# Side-chain requirements for a nanobody against an ArnR1-like winged helix-turn-helix domain

A surface that mixes hydrocarbon with charge poses a double problem: a binder must cover the nonpolar side chains while leaving nearby charged groups either solvated or paired. The site considered here, on an ArnR1-like winged helix-turn-helix domain-containing protein from Nitrososphaerota, is of this kind. Its helices and strands present isoleucine, leucine and phenylalanine among lysines and glutamates.

Target sequence: MRTRDKYDIFSDILKAAGRRNVGSTIAEVTKEASLNPEQAKELIIDMLEIGLLEFNKEKTLKTTTKGWQFVRIYENLSEFIPISSKIDHMSVGAI

Starting nanobody (VHH) sequence: EVQLVESGGGLVQPGGSLRLSCTASGMIGYIFAMGWYRQAPGNQRELAATINYNGRTDYADSVKGRFTISRDKNTVYLQMNSLKPEDTAVYYCHLDVFGNYVETLDYWGQGTQVTVSS

A model of the two together, with the target as the first chain:
Amino acid sequence: MRTRDKYDIFSDILKAAGRRNVGSTIAEVTKEASLNPEQAKELIIDMLEIGLLEFNKEKTLKTTTKGWQFVRIYENLSEFIPISSKIDHMSVGAI
Amino acid sequence: EVQLVESGGGLVQPGGSLRLSCTASGMIGYIFAMGWYRQAPGNQRELAATINYNGRTDYADSVKGRFTISRDKNTVYLQMNSLKPEDTAVYYCHLDVFGNYVETLDYWGQGTQVTVSS
């Protein structure tokens, strides 16, 4: 069973939340980032509190400017330094 | 169970002030937002003011500059200044929380009457 690093999961959540201009529901983000409900609640609350996500009055999550900066930096970092999901992909090759 | 206890409504003259408060108690969970909606006779319930988890506020245009929302833990306050007869309504406390699963839950107070009589 493959385990994503915490920041791989943050990146997946931020991409899922930012997929729709109007924002994504918590259910959509949970499904698209492959989270169970308990994992989703814990991580989404953490990310709201540090400002990577925001929750709007339409009951959707949106990726903040800070959240998109995180995704960009993290993707650039993974080009130079192995991270747990990239290591797993390198071990088994590309899918 | 979540319970909302509202106070601070009443009768006031135009130009006067009132301060509403609402305390949430019970097994609340993570609070996305607290605030007030209002409903005048013959109208639909409409937003008056909200404050969210990061302190961001949102006001109806009709109350902006006159109403100030604030929050201290599980209690939300609405300071209403320069009240007008048009502000006469039942004010309902609203609580929006992260539910047990991947959903949100809304809780509503019983409502408190605010009457501004000329």
């Amino acid at each position: 069973m493959r385990t994503r690093d915490k920041y791989d999961i943050f990146s997946d959540i931020l991409k899922a939340a930012g997929r729709r201009n109007v924002g994504s529901t918590i259910a959509e983000v949970t499904k698209e980032a492959s989270l169970n409900p308990e994992q989703a609640k814990e991580l989404i609350i953490d990310m709201l509190e540090i400002g990577l996500l925001e929750f709007n009055k339409e009951k959707t999550l949106k990726t903040t400017t800070k959240g998109w900066q995180f995704v960009r930096i993290y993707e650039n970092l993974s080009e130079f330094i192995p991270i747990s999901s990239k290591i797993d992909h390198m071990s088994v090759g590309a899918i | 169970e979540v319970q909302l206890v509202e106070s601070g409504g009443g009768l006031v003259q135009p130009g006067g002030s009132l301060r509403l408060s609402c305390t949430a108690s019970g097994m609340i969970g993570y609070i996305f937002a607290m605030g007030w909606y209002r409903q005048a006779p013959g109208n639909q319930r409409e937003l008056a003011a909200t404050i969210n988890y990061n302190g961001r506020t949102d006001y109806a245009d009709s109350v902006k500059g006159r109403f100030t929302i604030s929050r201290d833990k599980n209690t939300v306050y609405l300071q209403m200044n320069s009240l007008k007869p048009e502000d006469t309504a039942v004010y309902y406390c609203h609580l929006d929380v992260f539910g047990n699963y991947v959903e949100t839950l809304d809780y509503w107070g019983q409502g408190t009457q605010v009457t501004v009589s000329s």

All structures and outcomes are computed, and none has been tested by experiment. Residues are numbered sequentially along each chain, without an antibody numbering scheme.

In the starting model, binder Tyr30 and Phe32 (CDR1), Tyr53 (CDR2) and Phe98 (CDR3) cover a patch formed by target Ile26, Ile44, Ile45, Leu48 and Phe55. Binder Asp58 pairs with target Lys57, and binder Asp96 and Asp106 with target Lys59. Each step makes a change to the working design, the best-ranked nanobody so far, and is judged against it.

## p.Tyr101Phe

With p.Tyr101Phe in CDR3, the variant ranks far worse than the starting design. The tyrosine rests against target Pro37, whereas the variant cannot be placed reliably on the target. Only a hydroxyl is removed, and the original contact does not explain so large a loss.

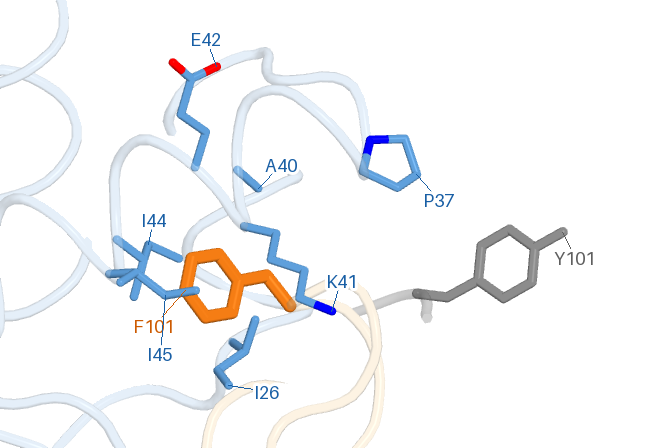
The p.Tyr101Phe variant laid onto the earlier pose, with the old side chain in gray, the new one in orange and target residues, including Pro37, Ala40 and Lys41, in blue. In every panel, a dashed line is a polar contact in that particular model; the text counts only contacts that most of the models share.

## p.Tyr53Thr

Predicted affinity decreases sharply with p.Tyr53Thr in CDR2. The tyrosine lies against target Leu48 and Phe55 and hydrogen-bonds to the Phe55 backbone. Threonine retains a hydroxyl but is probably too short to do the same work, and no dependable binding mode emerges.

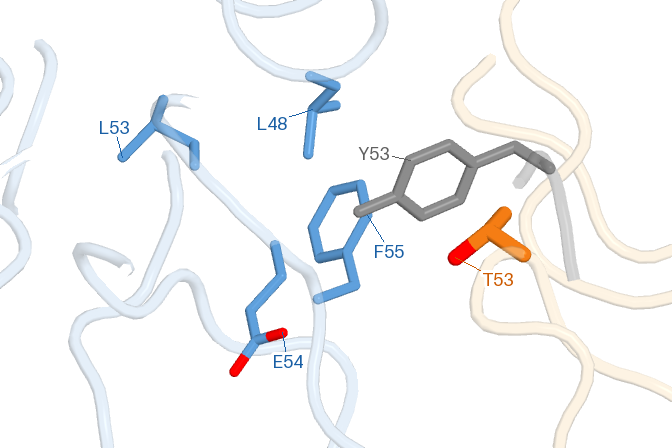
Close-up of p.Tyr53Thr with target Leu48, Leu53, Glu54 and Phe55.

## p.Phe98Met

The CDR3 change p.Phe98Met gives a poorer predicted binder. Phenylalanine contacts target Ile26, Lys41, Ile44 and Ile45, all in helices. Flexible methionine may fill this space less well than a rigid ring, although the variant's placement is too uncertain to show it.

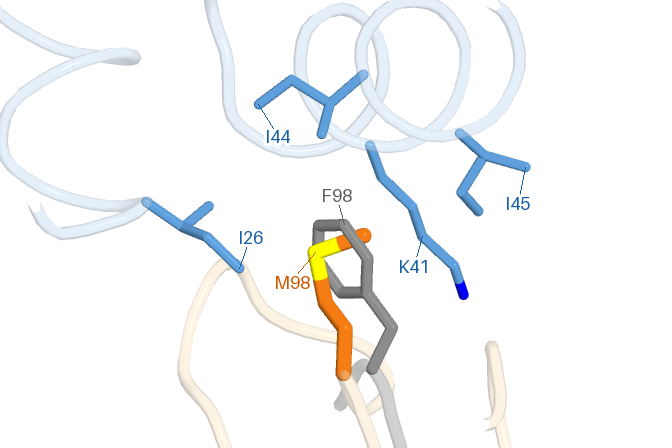
The p.Phe98Met change beside target Ile26, Lys41, Ile44 and Ile45.

## p.Asp96Glu

Lengthening a CDR3 acid through p.Asp96Glu is computed to be strongly unfavorable. Aspartate forms a salt bridge with target Lys59, while the glutamate variant has no well-defined pose. Since charge is conserved, the extra methylene may push the carboxylate into a less suitable environment.

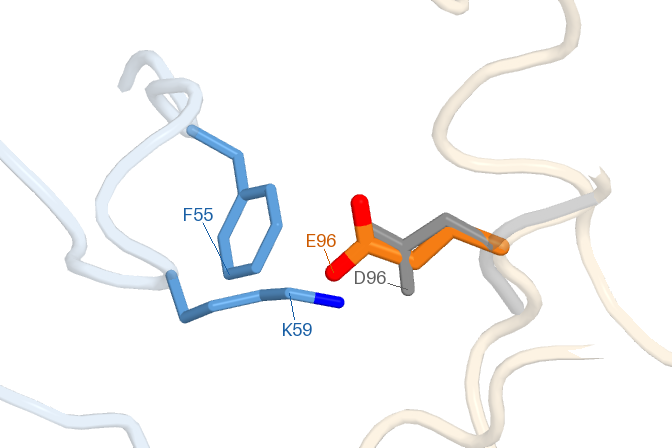
The p.Asp96Glu variant superimposed on the earlier pose, with target Phe55 and Lys59.

## p.Tyr53Leu

Predicted binding is much weaker with p.Tyr53Leu, and the modelled complex becomes unreliable. Leucine could in principle suit target Leu48 and Phe55, but it has neither a flat ring nor a polar group to offer the target backbone. Hydrophobicity alone appears insufficient at this CDR2 position.

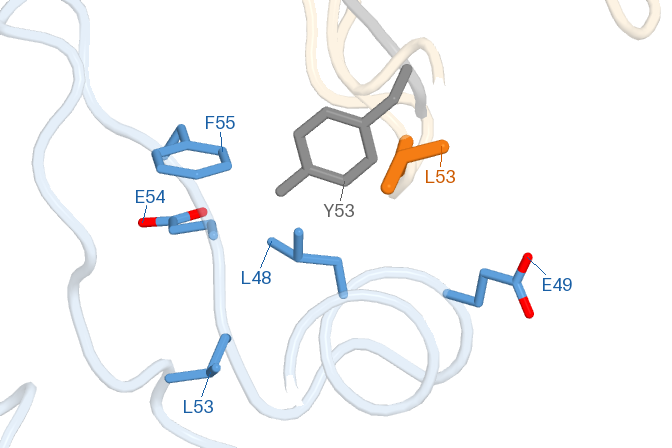
Close-up of p.Tyr53Leu near target Leu48, Glu49 and Phe55.

## p.Tyr53Lys

The p.Tyr53Lys variant also ranks far worse, and its orientation on the target is unresolved. Lysine is long and can donate hydrogen bonds, but it brings a flexible, charged chain to where the ring covers target Leu48 and Phe55, plausibly a poor exchange.

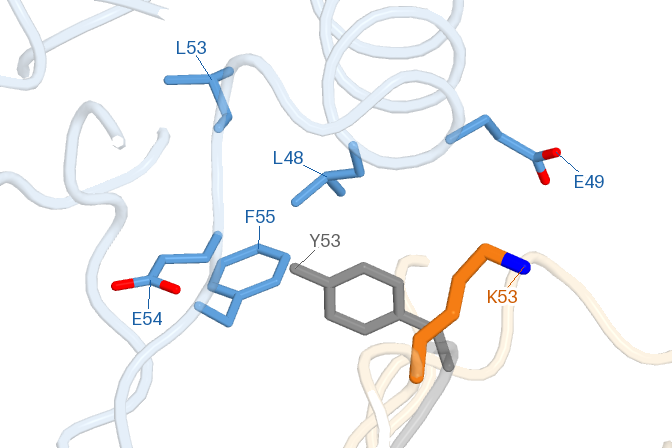
The p.Tyr53Lys change with target Leu48, Glu49, Glu54 and Phe55.

## p.Tyr30Asp

In CDR1, p.Tyr30Asp produces a large decrease in predicted affinity. The tyrosine lies along target Ile45 and Glu49. Aspartate would give up nonpolar surface and could repel that glutamate, though no trustworthy pose is available to check this.

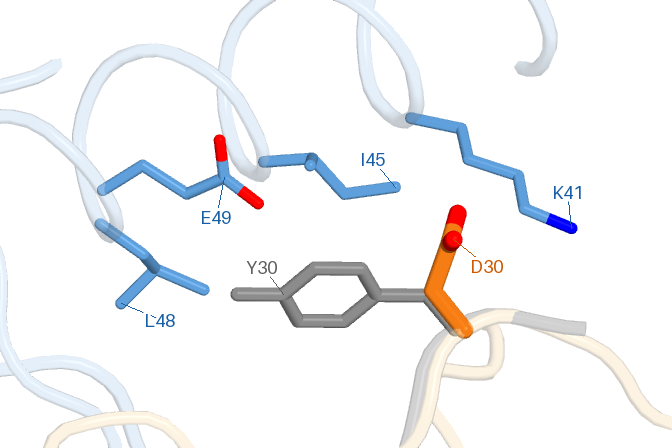
The p.Tyr30Asp variant laid onto the earlier pose, near target Ile45, Leu48 and Glu49.

## p.Gly29Ser

Predicted affinity increases with p.Gly29Ser in CDR1. Glycine makes no persistent contact with the target, whereas serine hydrogen-bonds to target Lys41, a residue already engaged by the backbone of binder Gly99. A small hydroxyl seems well suited to meeting this lysine without crowding its neighbors. The variant replaces the starting sequence as the working design.

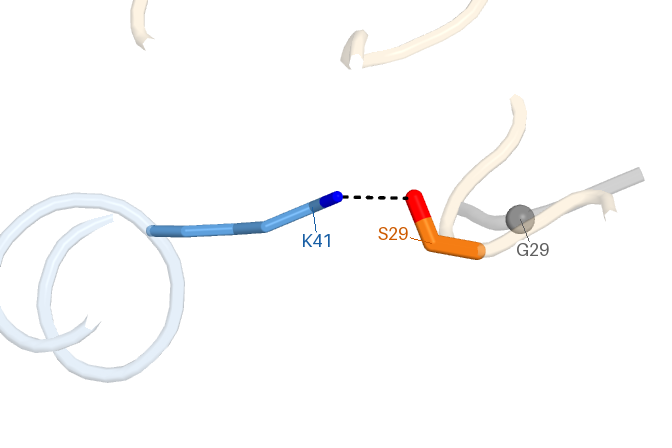
Close-up of p.Gly29Ser with target Lys41.

## p.Asp106Gln

The CDR3 change p.Asp106Gln yields a much poorer predicted binder than the new working design. Aspartate forms a salt bridge with target Lys59, which a neutral amide cannot reproduce, and the variant finds no convincing pose. Lost charge is a likely cause, although the side chain also grows longer.

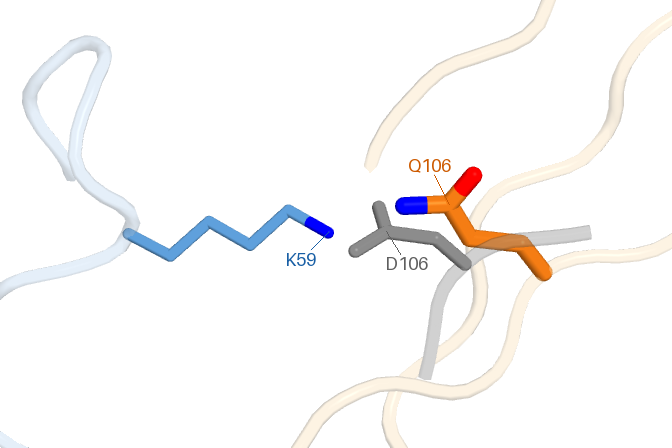
The p.Asp106Gln change beside target Lys59.

## p.Phe98Leu

With p.Phe98Leu, predicted binding is weaker. Leucine keeps contact with target Lys41 and Ile45 but not with Ile26 or Ile44, and the hydrogen bonds from binder Ser29 and Gly99 to Lys41 disappear. Binder Val102 gains target Ala40 and Lys41 while losing Ala27. The smaller side chain thus appears to disturb the surrounding interface as well as its own contacts.

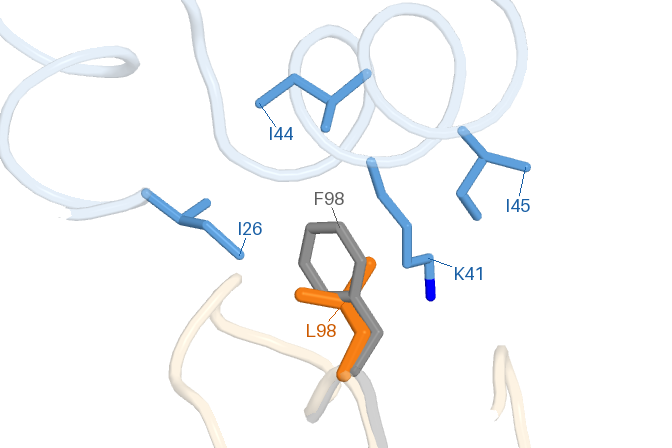
Close-up of p.Phe98Leu among target Ile26, Lys41, Ile44 and Ile45.

## p.Tyr30Val

The p.Tyr30Val change is computed to be highly unfavorable. In the working design, the tyrosine contacts target Ile45 and Glu49 and also hydrogen-bonds to the latter; the valine variant cannot be positioned with confidence. Taken with the aspartate result, this suggests that short side chains lack the necessary reach, whether polar or not.

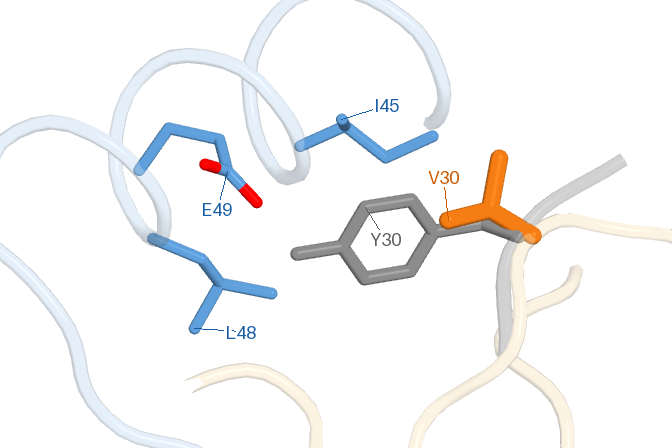
The p.Tyr30Val variant overlaid on the earlier pose, with target Ile45, Leu48 and Glu49.

## p.Asp96Leu

The p.Asp96Leu variant ranks better. It exchanges the salt bridge to target Lys59 for packing against Phe55 and Lys59, and the backbone of binder Phe98 gains a hydrogen bond to target Lys41. An aromatic ring and a lysine's methylene chain plausibly make better neighbors for leucine than for either acid, particularly as binder Asp106 still supplies a countercharge. The working design now carries p.Gly29Ser + p.Asp96Leu.

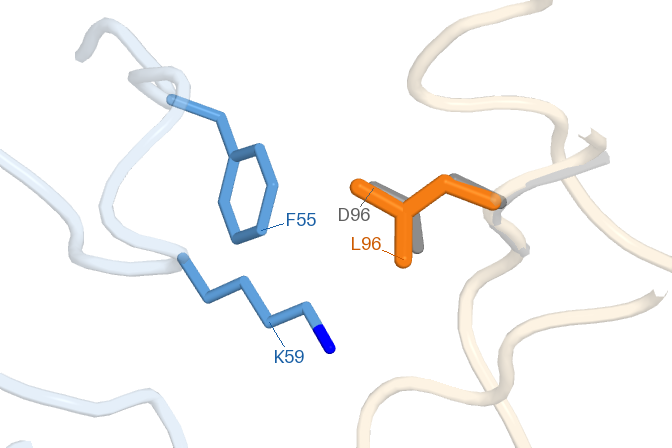
Close-up of p.Asp96Leu with target Phe55 and Lys59.

## p.Val102Gly

Predicted affinity is essentially unchanged by p.Val102Gly in CDR3. Valine sits against target Ile26, Ala27, Thr30 and Pro37, while glycine only grazes Ile26, Ala27 and Pro37. The backbone hydrogen bond from binder Gly99 to target Lys41 is also lost. The contacts do not explain why these losses are tolerated, and the working design keeps valine.

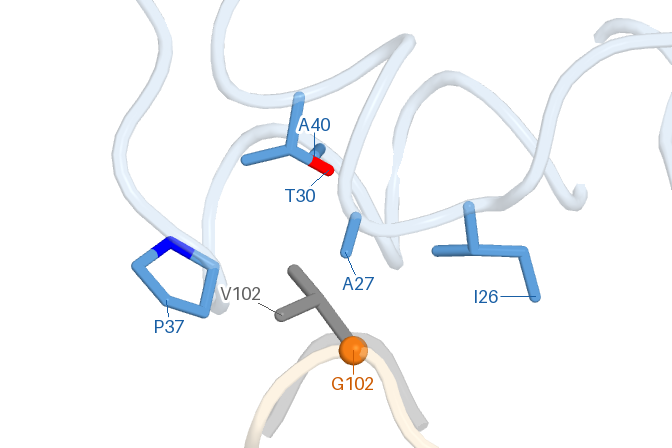
The p.Val102Gly change near target Ile26, Ala27, Thr30 and Pro37.

## p.Leu96Ile

The isomeric change p.Leu96Ile ranks about level with the working design. Isoleucine still meets target Phe55, but the packing against Lys59 is lost, as is the backbone bond from binder Phe98 to target Lys41. Nonpolar contact with Phe55 may therefore be the more important feature here. Leucine is retained.

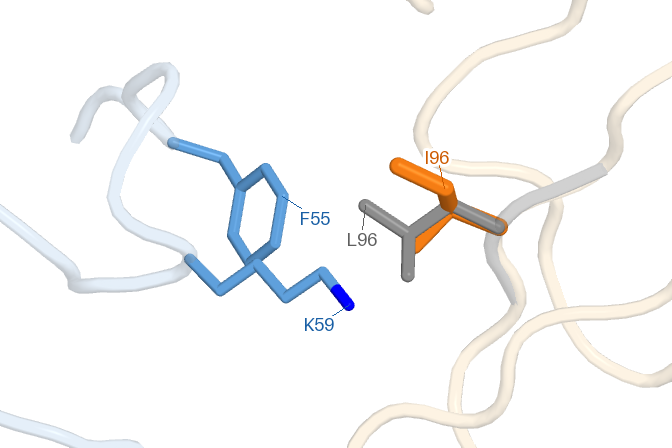
The p.Leu96Ile change beside target Phe55 and Lys59.

## p.Tyr53Gly

Removing the side chain through p.Tyr53Gly decreases predicted affinity. Glycine keeps none of the tyrosine's contacts with target Leu48 and Phe55. Binder Tyr30 now reaches Leu48 but loses its hydrogen bond to target Glu49, and binder Phe98 loses its backbone bond to target Lys41. The penalty is milder than for threonine, leucine or lysine, but those changes act on the starting design, so the comparison is indirect.

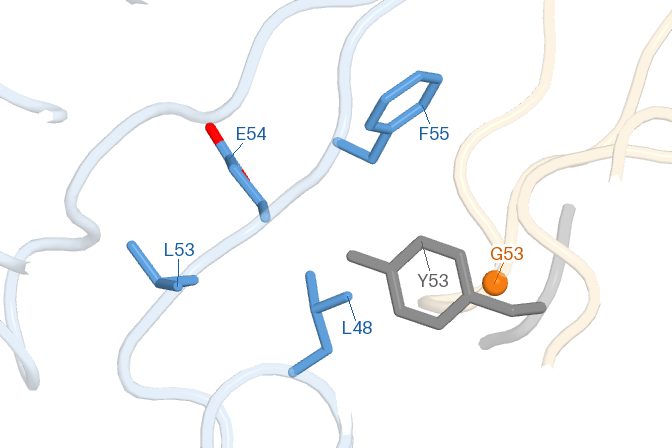
Close-up of p.Tyr53Gly with target Leu48, Leu53, Glu54 and Phe55.

## p.Phe32Leu

Predicted binding stays about the same with p.Phe32Leu in CDR1. Phenylalanine touches target Ile26, Leu48 and Phe55, and leucine only Phe55. Binder Phe98 and Tyr53 also cover Ile26 and Leu48, respectively, which may make the full ring dispensable. The change is not carried forward.

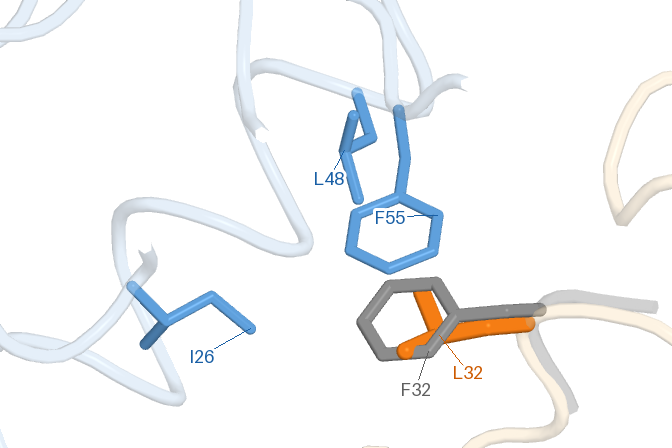
The p.Phe32Leu change among target Ile26, Leu48 and Phe55.

## p.Phe98Ser

The p.Phe98Ser variant is a far poorer predicted binder. Serine merely brushes target Lys41 and gives up the contacts with Ile26, Ile44 and Ile45, while binder Ser29 loses its hydrogen bond to Lys41. A new salt bridge from binder Arg56 to target Glu54 and a contact from binder Tyr101 to target Glu38 do not compensate. The lesser penalties for methionine and leucine suggest that nonpolar bulk partly substitutes for the ring.

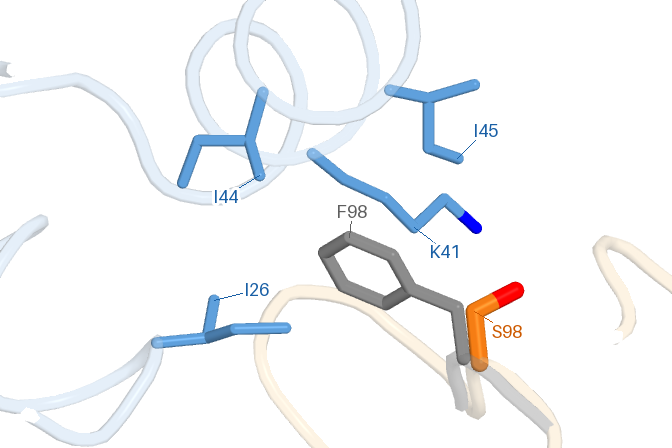
Close-up of p.Phe98Ser with target Ile26, Lys41, Ile44 and Ile45.

## p.Tyr101His

The p.Tyr101His change is computed to be roughly neutral and is not adopted. In the working design, the tyrosine makes only glancing contact with target Pro37, as does histidine. The contrast with phenylalanine could reflect a preference for a polar ring, or simply the different design in which that change is made.

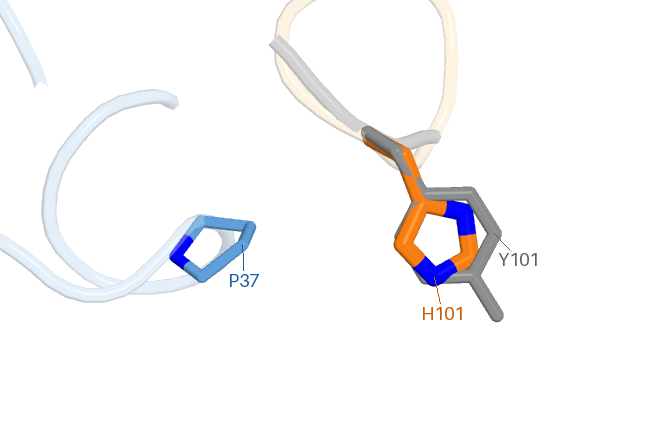
The p.Tyr101His change beside target Pro37.

## The design carrying p.Gly29Ser + p.Asp96Leu

The best design overall carries p.Gly29Ser + p.Asp96Leu. It ranks far better than the starting nanobody, and its interface is predicted with moderate confidence.

Final sequence: EVQLVESGGGLVQPGGSLRLSCTASGMISYIFAMGWYRQAPGNQRELAATINYNGRTDYADSVKGRFTISRDKNTVYLQMNSLKPEDTAVYYCHLLVFGNYVETLDYWGQGTQVTVSS

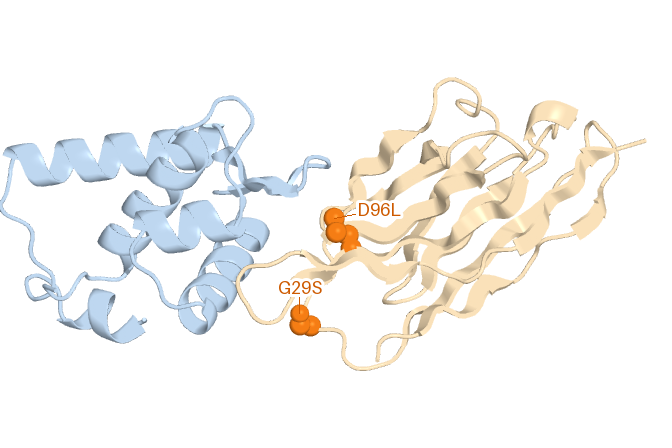
The whole final complex, with the target in pale blue, the binder in pale orange and the side chains of p.Gly29Ser + p.Asp96Leu as orange spheres.

## What the predictions favor at this site

The predictions favor an interface carried by aromatic binder residues: Phe98 against target Ile26, Ile44 and Ile45, Tyr53 against target Leu48 and Phe55, and Tyr30 along target Ile45 and Glu49. Both tyrosines combine packing with hydrogen bonding. Every replacement examined at these positions ranks worse or far worse, although none of them is aromatic, so other rings remain untested.

Around this core, the target's lysines call for different partners. Target Lys41 is best served by a serine at binder position 29, alongside the backbone of binder Phe98 and Gly99. At target Lys59, the favored arrangement is an aspartate at binder position 106 for charge pairing, with leucine or isoleucine at position 96 to cover the nearby target Phe55. A modelled salt bridge is therefore not always the best use of a position. Binder Asp58 and Thr104 also contact the target, but their contributions are not probed.

Binder positions 32, 101 and 102 allow some latitude, individually accepting leucine, histidine and glycine, respectively, without predicted gain. The changes to avoid, according to the predictions, are removing the ring at position 30, 53 or 98, replacing Asp106 with a neutral amide, and the seemingly conservative choices of glutamate at 96 and phenylalanine at 101.